Target, a bacterial HTH hxlR-type domain-containing protein (possibly a single domain of it): MILSPYRRIWLFLRPINYRMRMYEYKIPPIDLDCGVTITQYVMGAKWKPYLINCMTKGIHRPVEFQRVIKGATRRVLVQQLGELESVGIVRRVVHDTVPMKTEYFLTELGESLVPIIRMMDAWGNEHRGMFDEMGNIRAADTE

Starting design, a 65-residue minibinder with two helices: PLSEALEEALDNLILYEVALGYAIQAAEAGNERFYRFFVGLMREKARHIALNLRQEAERQRRARQ

In silico complex, binder last:
Amino acid sequence: MILSPYRRIWLFLRPINYRMRMYEYKIPPIDLDCGVTITQYVMGAKWKPYLINCMTKGIHRPVEFQRVIKGATRRVLVQQLGELESVGIVRRVVHDTVPMKTEYFLTELGESLVPIIRMMDAWGNEHRGMFDEMGNIRAADTE
Amino acid sequence: PLSEALEEALDNLILYEVALGYAIQAAEAGNERFYRFFVGLMREKARHIALNLRQEAERQRRARQ
């Protein structure tokens, strides 16, 4: 099976992007032979799992992402959408309206991450009470 | 608040910067095919910025009528 162009880009960038991108997103040093490390590279930024989850619920416009994802600036969300596009997880659709409008959709590869995100959500919900008592779950109070 | 056309222009500038980062990494890796691909994305975003700005100028002209 021939990989899509986006999967080839991902494989090409892995050695160089590993050091630069992991540092920029404060992801620990990574052994690229480990599958968890590859998954962290693809979606291991603050808002990427949330953006993917939003797209499963029919949210596709930048302004919609802003309304749903409290605490994120439009700049950061669009930056992370662009990164997801660059590694083949989302595709960007541009409409020839006036004004021009942009939507983001999951690719087939992006859809394959959804079960992983659902498991992360389930674990968090199951253990919410433990972390609420410790005062570790704070929305924007980290400032 | 910014008009929709200006918001799209700013988004396209951010996307341009992201593609530039990947183009630089492709160049450092010596991969001309991926370099050309990411430069292509940069050119697309630049064309869209120009369109966004033209649409904004048209909106402002109509608002003055």
């Amino acid at each position: 099976m021939i990989l899509s162009p986006y999967r080839r880009i991902w494989l090409f960038l892995r050695p160089i992007n590993y050091r630069m991108r992991m540092y920029e997103y404060k992801i620990p040093p990574i052994d690229l032979d480990c599958g968890v490390t590859i998954t962290q590279y693809v979606m291991g930024a603050k808002w990427k799992p949330y953006l993917i989850n939003c797209m499963t619920k029919g949210i596709h416009r930048p302004v919609e992402f802003q309304r749903v994802i409290k605490g994120a600036t439009r700049r950061v969300l669009v930056q992370q959408l662009g990164e997801l596009e660059s590694v083949g997880i989302v595709r960007r659709v541009v409409h020839d309206t006036v004004p021009m409008k942009t939507e983001y959709f999951l690719t087939e590869l992006g859809e394959s991450l959804v079960p992983i995100i659902r498991m992360m959500d389930a674990w968090g919900n199951e253990h919410r009470g433990m972390f609420d008592e410790m005062g570790n779950i704070r929305a924007a109070d980290t400032e | 608040p910014l008009s929709e056309a200006l918001e799209e222009a700013l988004d396209n500038l951010i996307l341009y910067e992201v593609a530039l980062g990947y183009a630089i990494q492709a160049a450092e890796a010596g991969n001309e095919r991926f370099y050309r691909f990411f430069v292509g994305l940069m050119r697309e975003k630049a064309r869209h910025i120009a369109l966004n700005l033209r649409q904004e100028a048209e909106r402002q002209r109509r608002a003055r009528q």

The site combines a helical face of the target, running from Arg74 to Val87, with strand residues Arg92, Val94 and Thr102 and the loop from Asp96 to Met100. Binder helix 1 lies along the helical face, while helix 2 meets the strands and loop. The starting binder also touches residues near the target's N-terminus, including Phe12. All structures and binding outcomes described here are computed, and none comes from an assay.

## Variant 1: N52A

Binder Asn52, in helix 2, only grazes target Met100. Predicted binding improves greatly after N52A, and this variant becomes the current lead. Ala52 has equally little contact with Met100, but two binder neighbors gain hydrogen bonds: His48 to target Arg92, and Gln55 to the backbone of target Thr97. Binder Gln25 loses contact with target Ile16. The benefit is probably indirect, with the small, helix-favoring alanine letting helix 2 settle against the target.

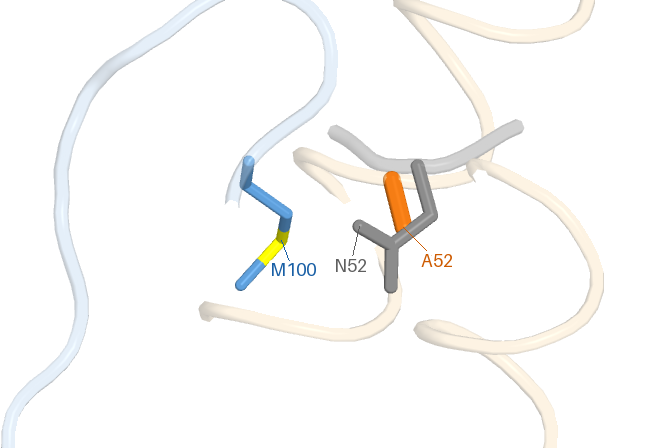
N52A beside target Met100, with the old side chain in gray, the new one in orange and the target in blue. In every panel, a dashed line is a polar contact in that particular model; only those that persist from model to model count as bonds in the text.

## Variant 2: L15W

Binder Leu15, in helix 1, rests against target Val78 and Arg92. For this binder, L15W is predicted to hinder binding severely and is not kept. The variant cannot be placed reliably on the target, so its contacts are unknown. The indole may be too large for the space that leucine fills between the target's helix and strand.

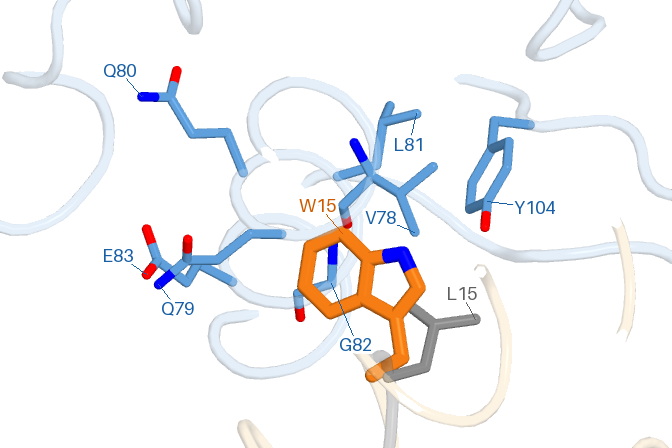
L15W overlaid on the lead's pose, with target Val78 to Glu83 and Tyr104.

## Variant 3: E7Q, E8T and I14W

In binder helix 1, Glu7 lies against target Arg74, Glu8 touches target Met100 and hydrogen-bonds to Thr102, and Ile14 contacts target Arg75, Val78 and Gln79. In the modelled complex, this variant binds far less favorably than the current lead, which stands. No dependable binding geometry emerges. Crowding by tryptophan or the loss of two negative charges near target arginines could be responsible, but their effects cannot be separated.

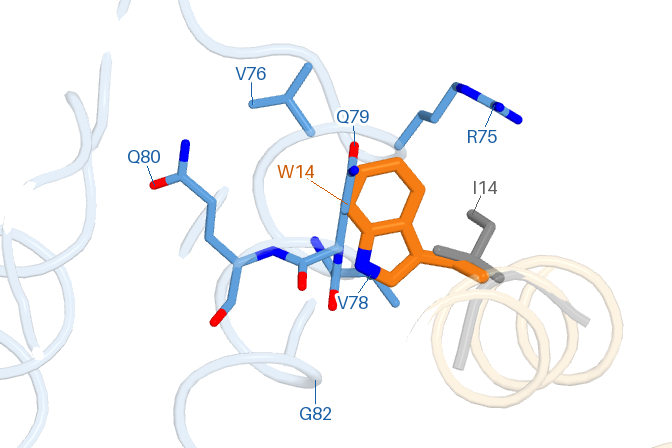
I14W overlaid on the lead's pose, near target Arg75, Val78, Gln79 and Gly82.

## Variant 4: A5W, D11E and K45H

Binder Ala5 brushes target Pro99, and binder Asp11 forms a salt bridge with target Arg74 while touching Val78. In helix 2, binder Lys45 pairs with target Glu85 and lies against the like-charged Arg92. After these substitutions, the predicted affinity is much lower, and none is retained. The binder's position is uncertain. Although D11E keeps the charge, its extra methylene could misalign the salt bridge; the added bulk at position 5 and the loss of lysine's charge are also plausible causes.

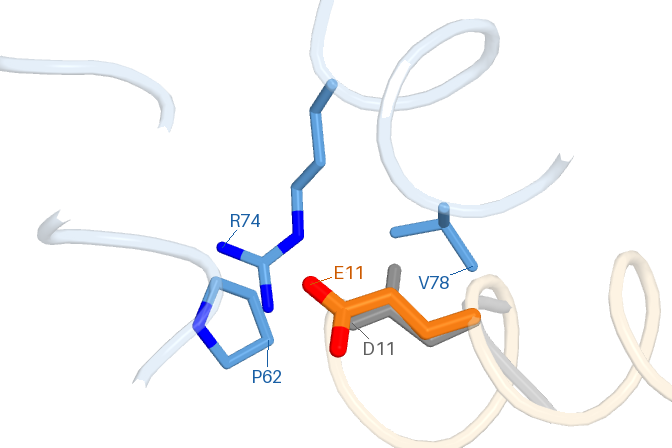
D11E overlaid on the lead's pose, with target Pro62, Arg74 and Val78.

## Variant 5: E8V, D11Q and H48L

Each replaced binder residue makes a polar contact: Glu8 with target Thr102, Asp11 with target Arg74, and His48 with target Arg92. The histidine also rests on target Val94 and Met100. The calculations point to a probable large loss in affinity, and the lead is unchanged. No trustworthy complex is obtained. Valine and leucine side chains cannot hydrogen-bond and glutamine cannot form a salt bridge, so the combination may remove too much polar anchoring.

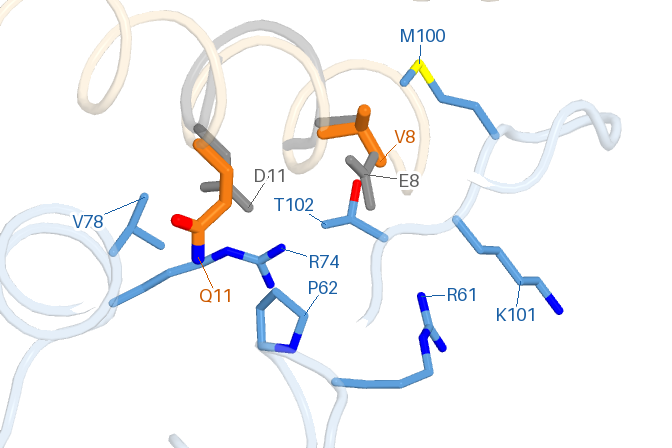
E8V and D11Q overlaid on the lead's pose, near target Arg61, Arg74, Val78, Met100 and Thr102.

## Variant 6: E8Q, A26V and A52M

Binder Glu8 contacts target Met100 and Thr102, binder Ala26 sits against target Phe12, and binder Ala52 lies at the edge of target Met100. Computed binding deteriorates sharply after these substitutions, which are set aside. The model gives no reliable arrangement to inspect. Methionine might undo the benefit of a small residue at position 52, although either accompanying substitution could contribute.

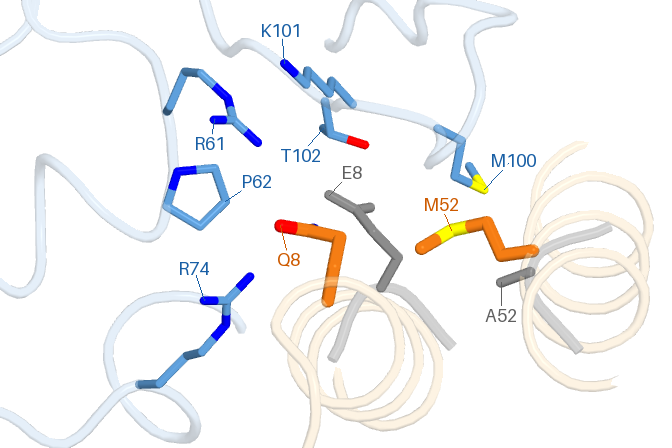
E8Q and A52M overlaid on the lead's pose, near target Arg61, Arg74, Met100 and Thr102.

## Variant 7: D11Q, E44K and H48Y

Binder Asp11 and His48 engage target Arg74 and Arg92, respectively, while binder Glu44 sits near the like-charged target Glu85. Together, the substitutions are expected to hinder binding greatly, and the lead stays. The new contacts cannot be assigned with confidence. Lysine could in principle attract Glu85, but any such benefit appears to be outweighed. As in variant 5, binder positions 11 and 48 change together, suggesting that at least one is sensitive.

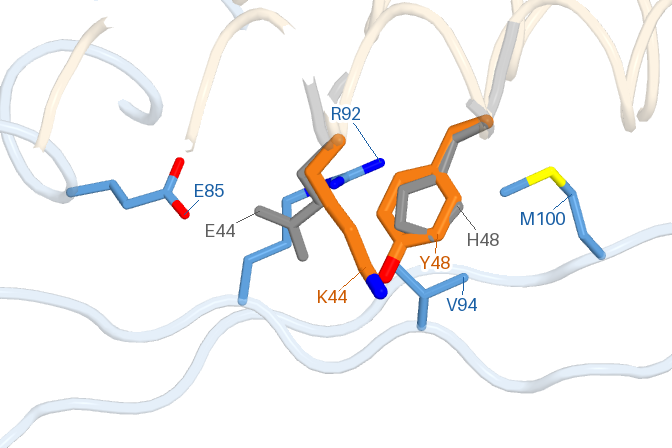
H48Y and E44K overlaid on the lead's pose, with target Glu85, Arg92, Val94 and Met100.

## Variant 8: K45Y

Binder Lys45 forms a salt bridge with target Glu85 while lying against the positive target Arg92. In the modelled complex, K45Y binds about as favorably as the current lead and is not adopted. Tyr45 hydrogen-bonds to Glu85 and keeps the contact with Arg92, which gains a salt bridge to binder Glu44. These interactions and the relief of charge repulsion may offset the lost lysine salt bridge.

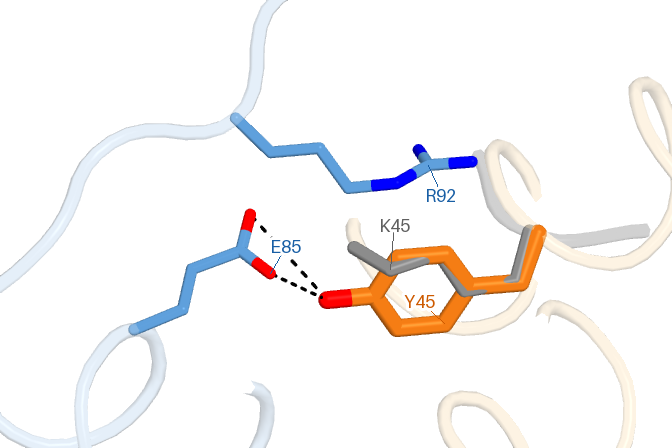
K45Y with target Glu85 and Arg92.

## Variant 9: F37E

Binder Phe37, in helix 2, leans on target Pro5. After F37E, the predicted affinity is essentially the same, so the lead keeps phenylalanine. Glu37 finds no lasting partner on the target, and packing is lost between binder Lys45 and target Arg92 and between binder Gln55 and target Pro99. The aromatic contact with Pro5 seems to contribute little.

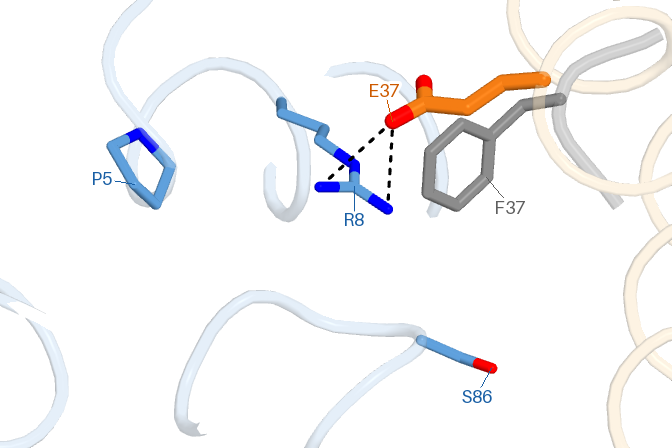
F37E with target Pro5, Arg8 and Ser86.

## Variant 10: L6E, L10A and F37Q

Binder Leu6 and Leu10, in helix 1, make no persistent target contact, whereas binder Phe37 touches target Pro5. The calculations indicate a probable gain in affinity, and all three substitutions enter the current lead. Glu6 and Ala10 likewise do not engage the target, and Gln37 only skims target Ser86. These contacts do not explain the gain, and no single substitution can be credited.

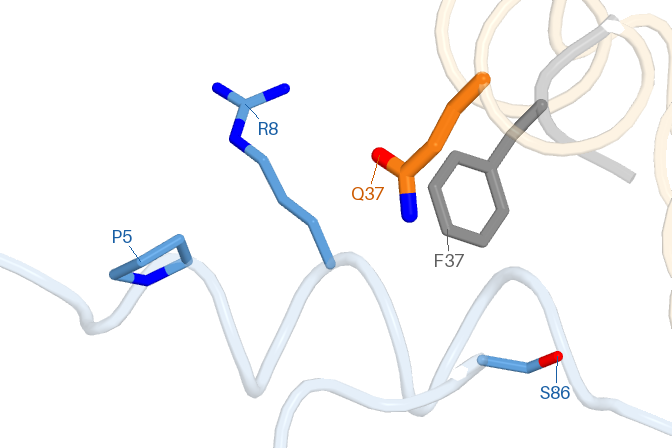
F37Q with target Pro5, Arg8 and Ser86.

## Variant 11: E6L, A10L and F38Q

Two substitutions restore leucine at binder positions 6 and 10, which lack stable target contacts. The third replaces binder Phe38, which lies against target Phe12 and Ser86. Predicted binding improves, and this variant becomes the current lead.

Gln38 rests on target Ser86 and hydrogen-bonds to both its side chain and its backbone, while binder Leu41 gains contact with target Glu85. The restored leucines remain outside the interface. An amide suits the polar serine and plausibly helps, but the leucines could also contribute by stabilizing the binder's fold.

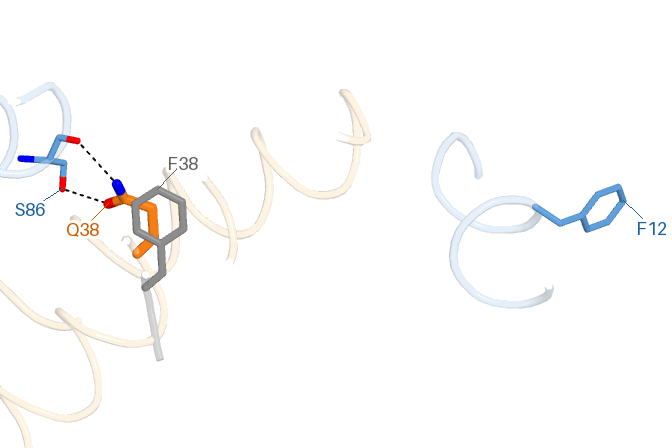
F38Q with target Phe12 and Ser86.

## Variant 12: Y22E, L41I and L51F

Binder Tyr22 covers target Glu83, Ser86 and Val87, while binder Leu41 and Leu51 touch target Glu85 and Met100, respectively. This combination is predicted to hinder binding strongly and is not carried forward. The binder shifts: Glu22 pairs with target Lys26 and still touches Ser86, Ile41 disengages, and Phe51 stays on target Met100. Binder Gln38 loses its hydrogen bonds to Ser86. The new salt bridge apparently cannot compensate for the lost packing and hydrogen bonding around that serine.

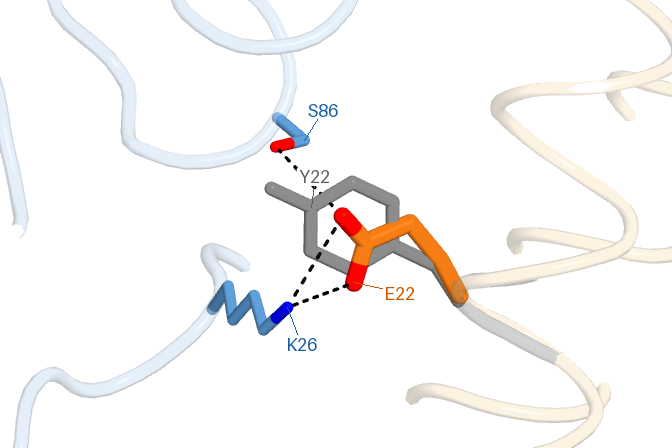
Y22E with target Lys26 and Ser86, the lead overlaid on the variant's pose.

## Variant 13: E28F

Binder Glu28, late in helix 1, has no stable contact with the target. In the modelled complex, E28F binds about as favorably as the current lead, which is retained. Phe28 also finds no partner, although a salt bridge appears between binder Glu4 and target Arg61. A hydrophobic ring presumably offers little where it does not reach the target.

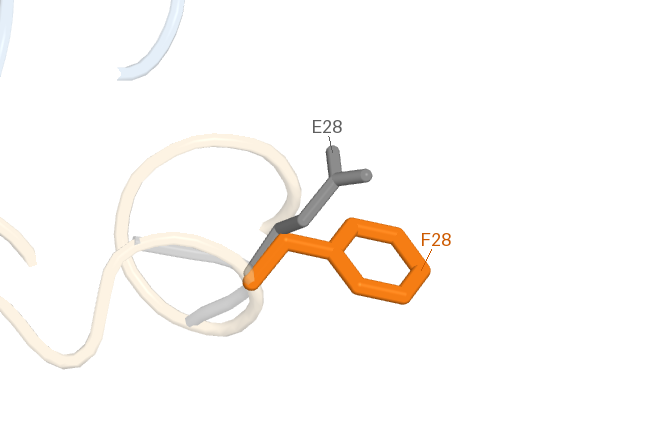
E28F, with the lead overlaid on the variant's pose and no target residue near enough to draw.

## Variant 14: I24Y, L41H and Q55Y

Binder Ile24 lies outside the interface, and binder Leu41 touches target Glu85. Binder Gln55 hydrogen-bonds to the backbone of target Thr97 and Met100 and rests on Pro99. After these substitutions, the computed affinity is lower, and the lead is unchanged. In a shifted pose, Tyr24 remains unengaged, His41 keeps the Glu85 contact, and Tyr55 hydrogen-bonds to target Asp96 while touching Val98 and Met100. Losing glutamine's hold on the loop backbone is a plausible cause, though it is not tested alone.

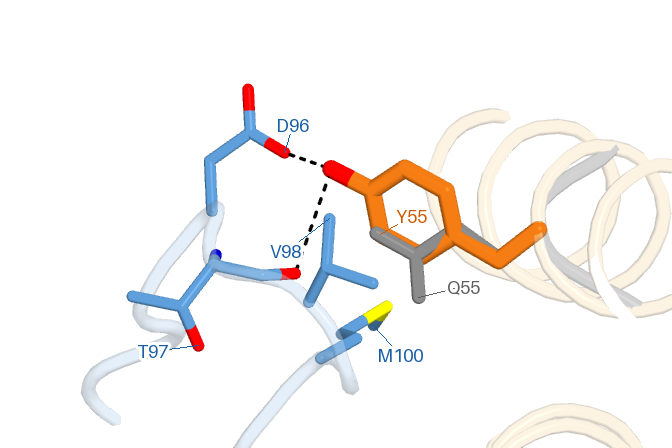
Q55Y with target Asp96, Thr97, Val98 and Met100, the lead overlaid on the variant's pose.

## Variant 15: V18N

Binder Val18 sits over target Gly82, between Gln79 and Glu83. The prediction for V18N is a probable loss in affinity, so valine stays. The binder moves, leaving Asn18 in only marginal contact with Gly82 and Glu83. Valine likely fills the hollow that glycine leaves on the target helix, where a polar amide would be costly to bury without hydrogen bonds.

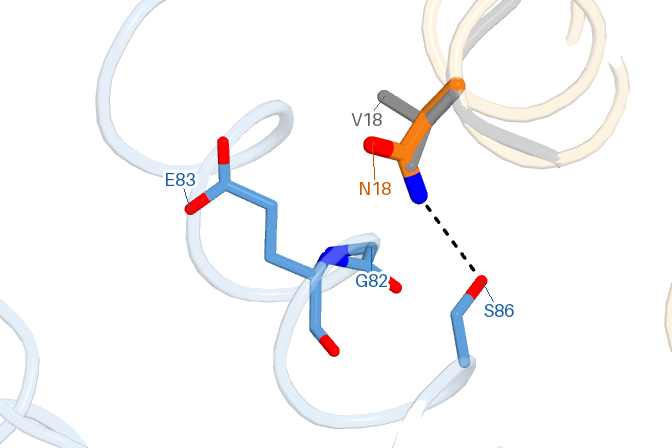
V18N with target Gly82, Glu83 and Ser86, the lead overlaid on the variant's pose.

## Variant 16: D11L

Binder Asp11 pairs with target Arg74 and touches Val78. Predicted binding deteriorates after D11L, which is not kept. Leu11 contacts both residues but cannot form the salt bridge. Binder Glu8 also loses its hydrogen bond to target Thr102, and binder Ile14 and Gln55 lose packing against target Val78 and Pro99, respectively. Nonpolar contact seems a poor replacement for the charge pair, which may also keep helix 1 aligned.

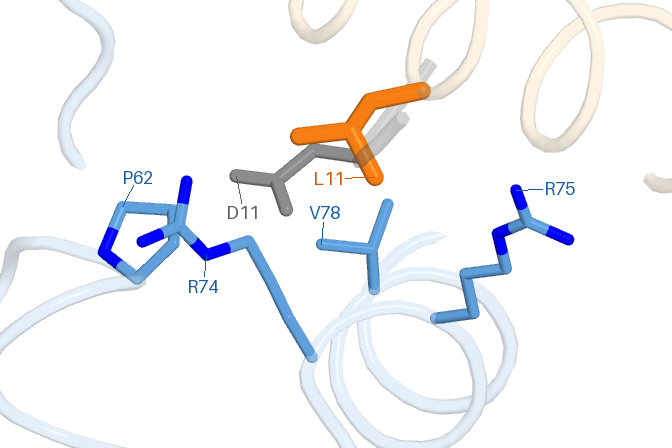
D11L with target Pro62, Arg74, Arg75 and Val78.

## Variant 17: I14Y, Y22F and Q38D

Binder Ile14 contacts target Arg75, Val78 and Gln79; binder Tyr22 covers target Glu83, Ser86 and Val87; and binder Gln38 hydrogen-bonds to target Ser86. These substitutions are predicted to hinder binding, and the lead stands. The pose changes, with Tyr14 losing target Gln79 and Asp38 making no sustained contact, while Phe22 retains tyrosine's partners. Aspartate is shorter than glutamine and lacks its hydrogen-bond donor, which may account for part of the loss, as may the added bulk at position 14.

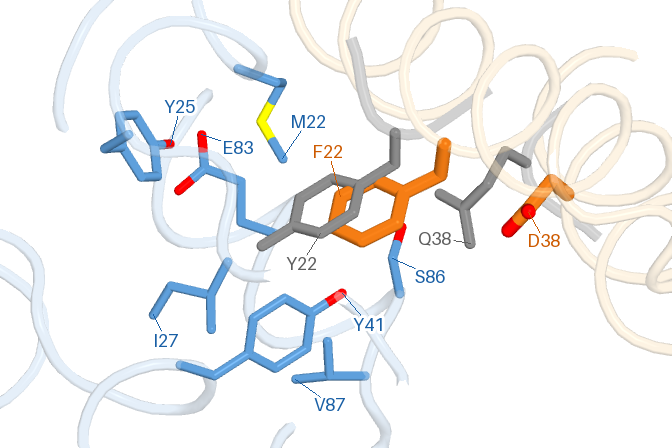
Y22F and Q38D among target residues including Tyr25, Tyr41, Glu83, Ser86 and Val87.

## Overall design and interface preferences

The best design is variant 11, which differs from the start by N52A, F37Q and F38Q and is predicted to bind far more favorably, with a confidently modelled interface.

Final sequence: PLSEALEEALDNLILYEVALGYAIQAAEAGNERFYRQQVGLMREKARHIALALRQEAERQRRARQ

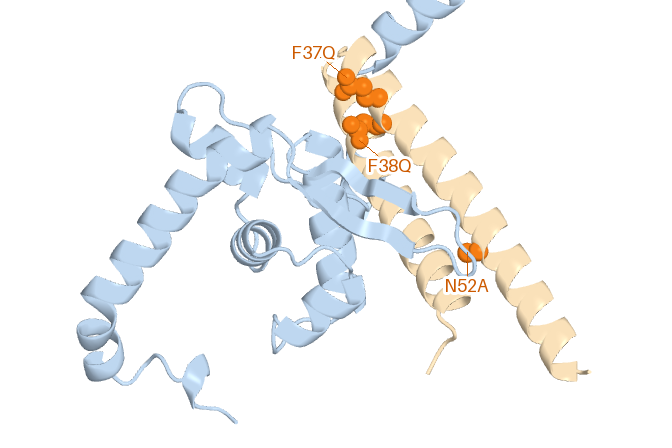
The final complex, with the target in pale blue, the binder in pale orange and the side chains that differ from the start as orange spheres.

Along binder helix 1, the predictions favor acidic Glu7 and Asp11 facing target Arg74, with binder Glu8 and Asn12 hydrogen-bonding to target Thr102 and Arg92, respectively. The target surface from Val78 to Val87 suits aliphatic binder residues Ile14, Leu15 and Val18, followed by an aromatic ring at position 22. Single substitutions support the choices at positions 11, 15 and 18; the others rest on contacts or combined changes.

Along binder helix 2, the predictions favor a small residue at position 52 and glutamines at 38 and 55, which reach target Ser86 and the target loop backbone, respectively. Binder His48 and Leu51 cover target Met100, with the histidine also bonding to target Arg92. Binder position 45 accepts lysine or tyrosine, and positions 28 and 37 appear tolerant. The changes to avoid, by these predictions, are tryptophan-sized bulk at position 15, a polar amide at 18, loss of the charge at 11, and combinations that remove several polar anchors at once.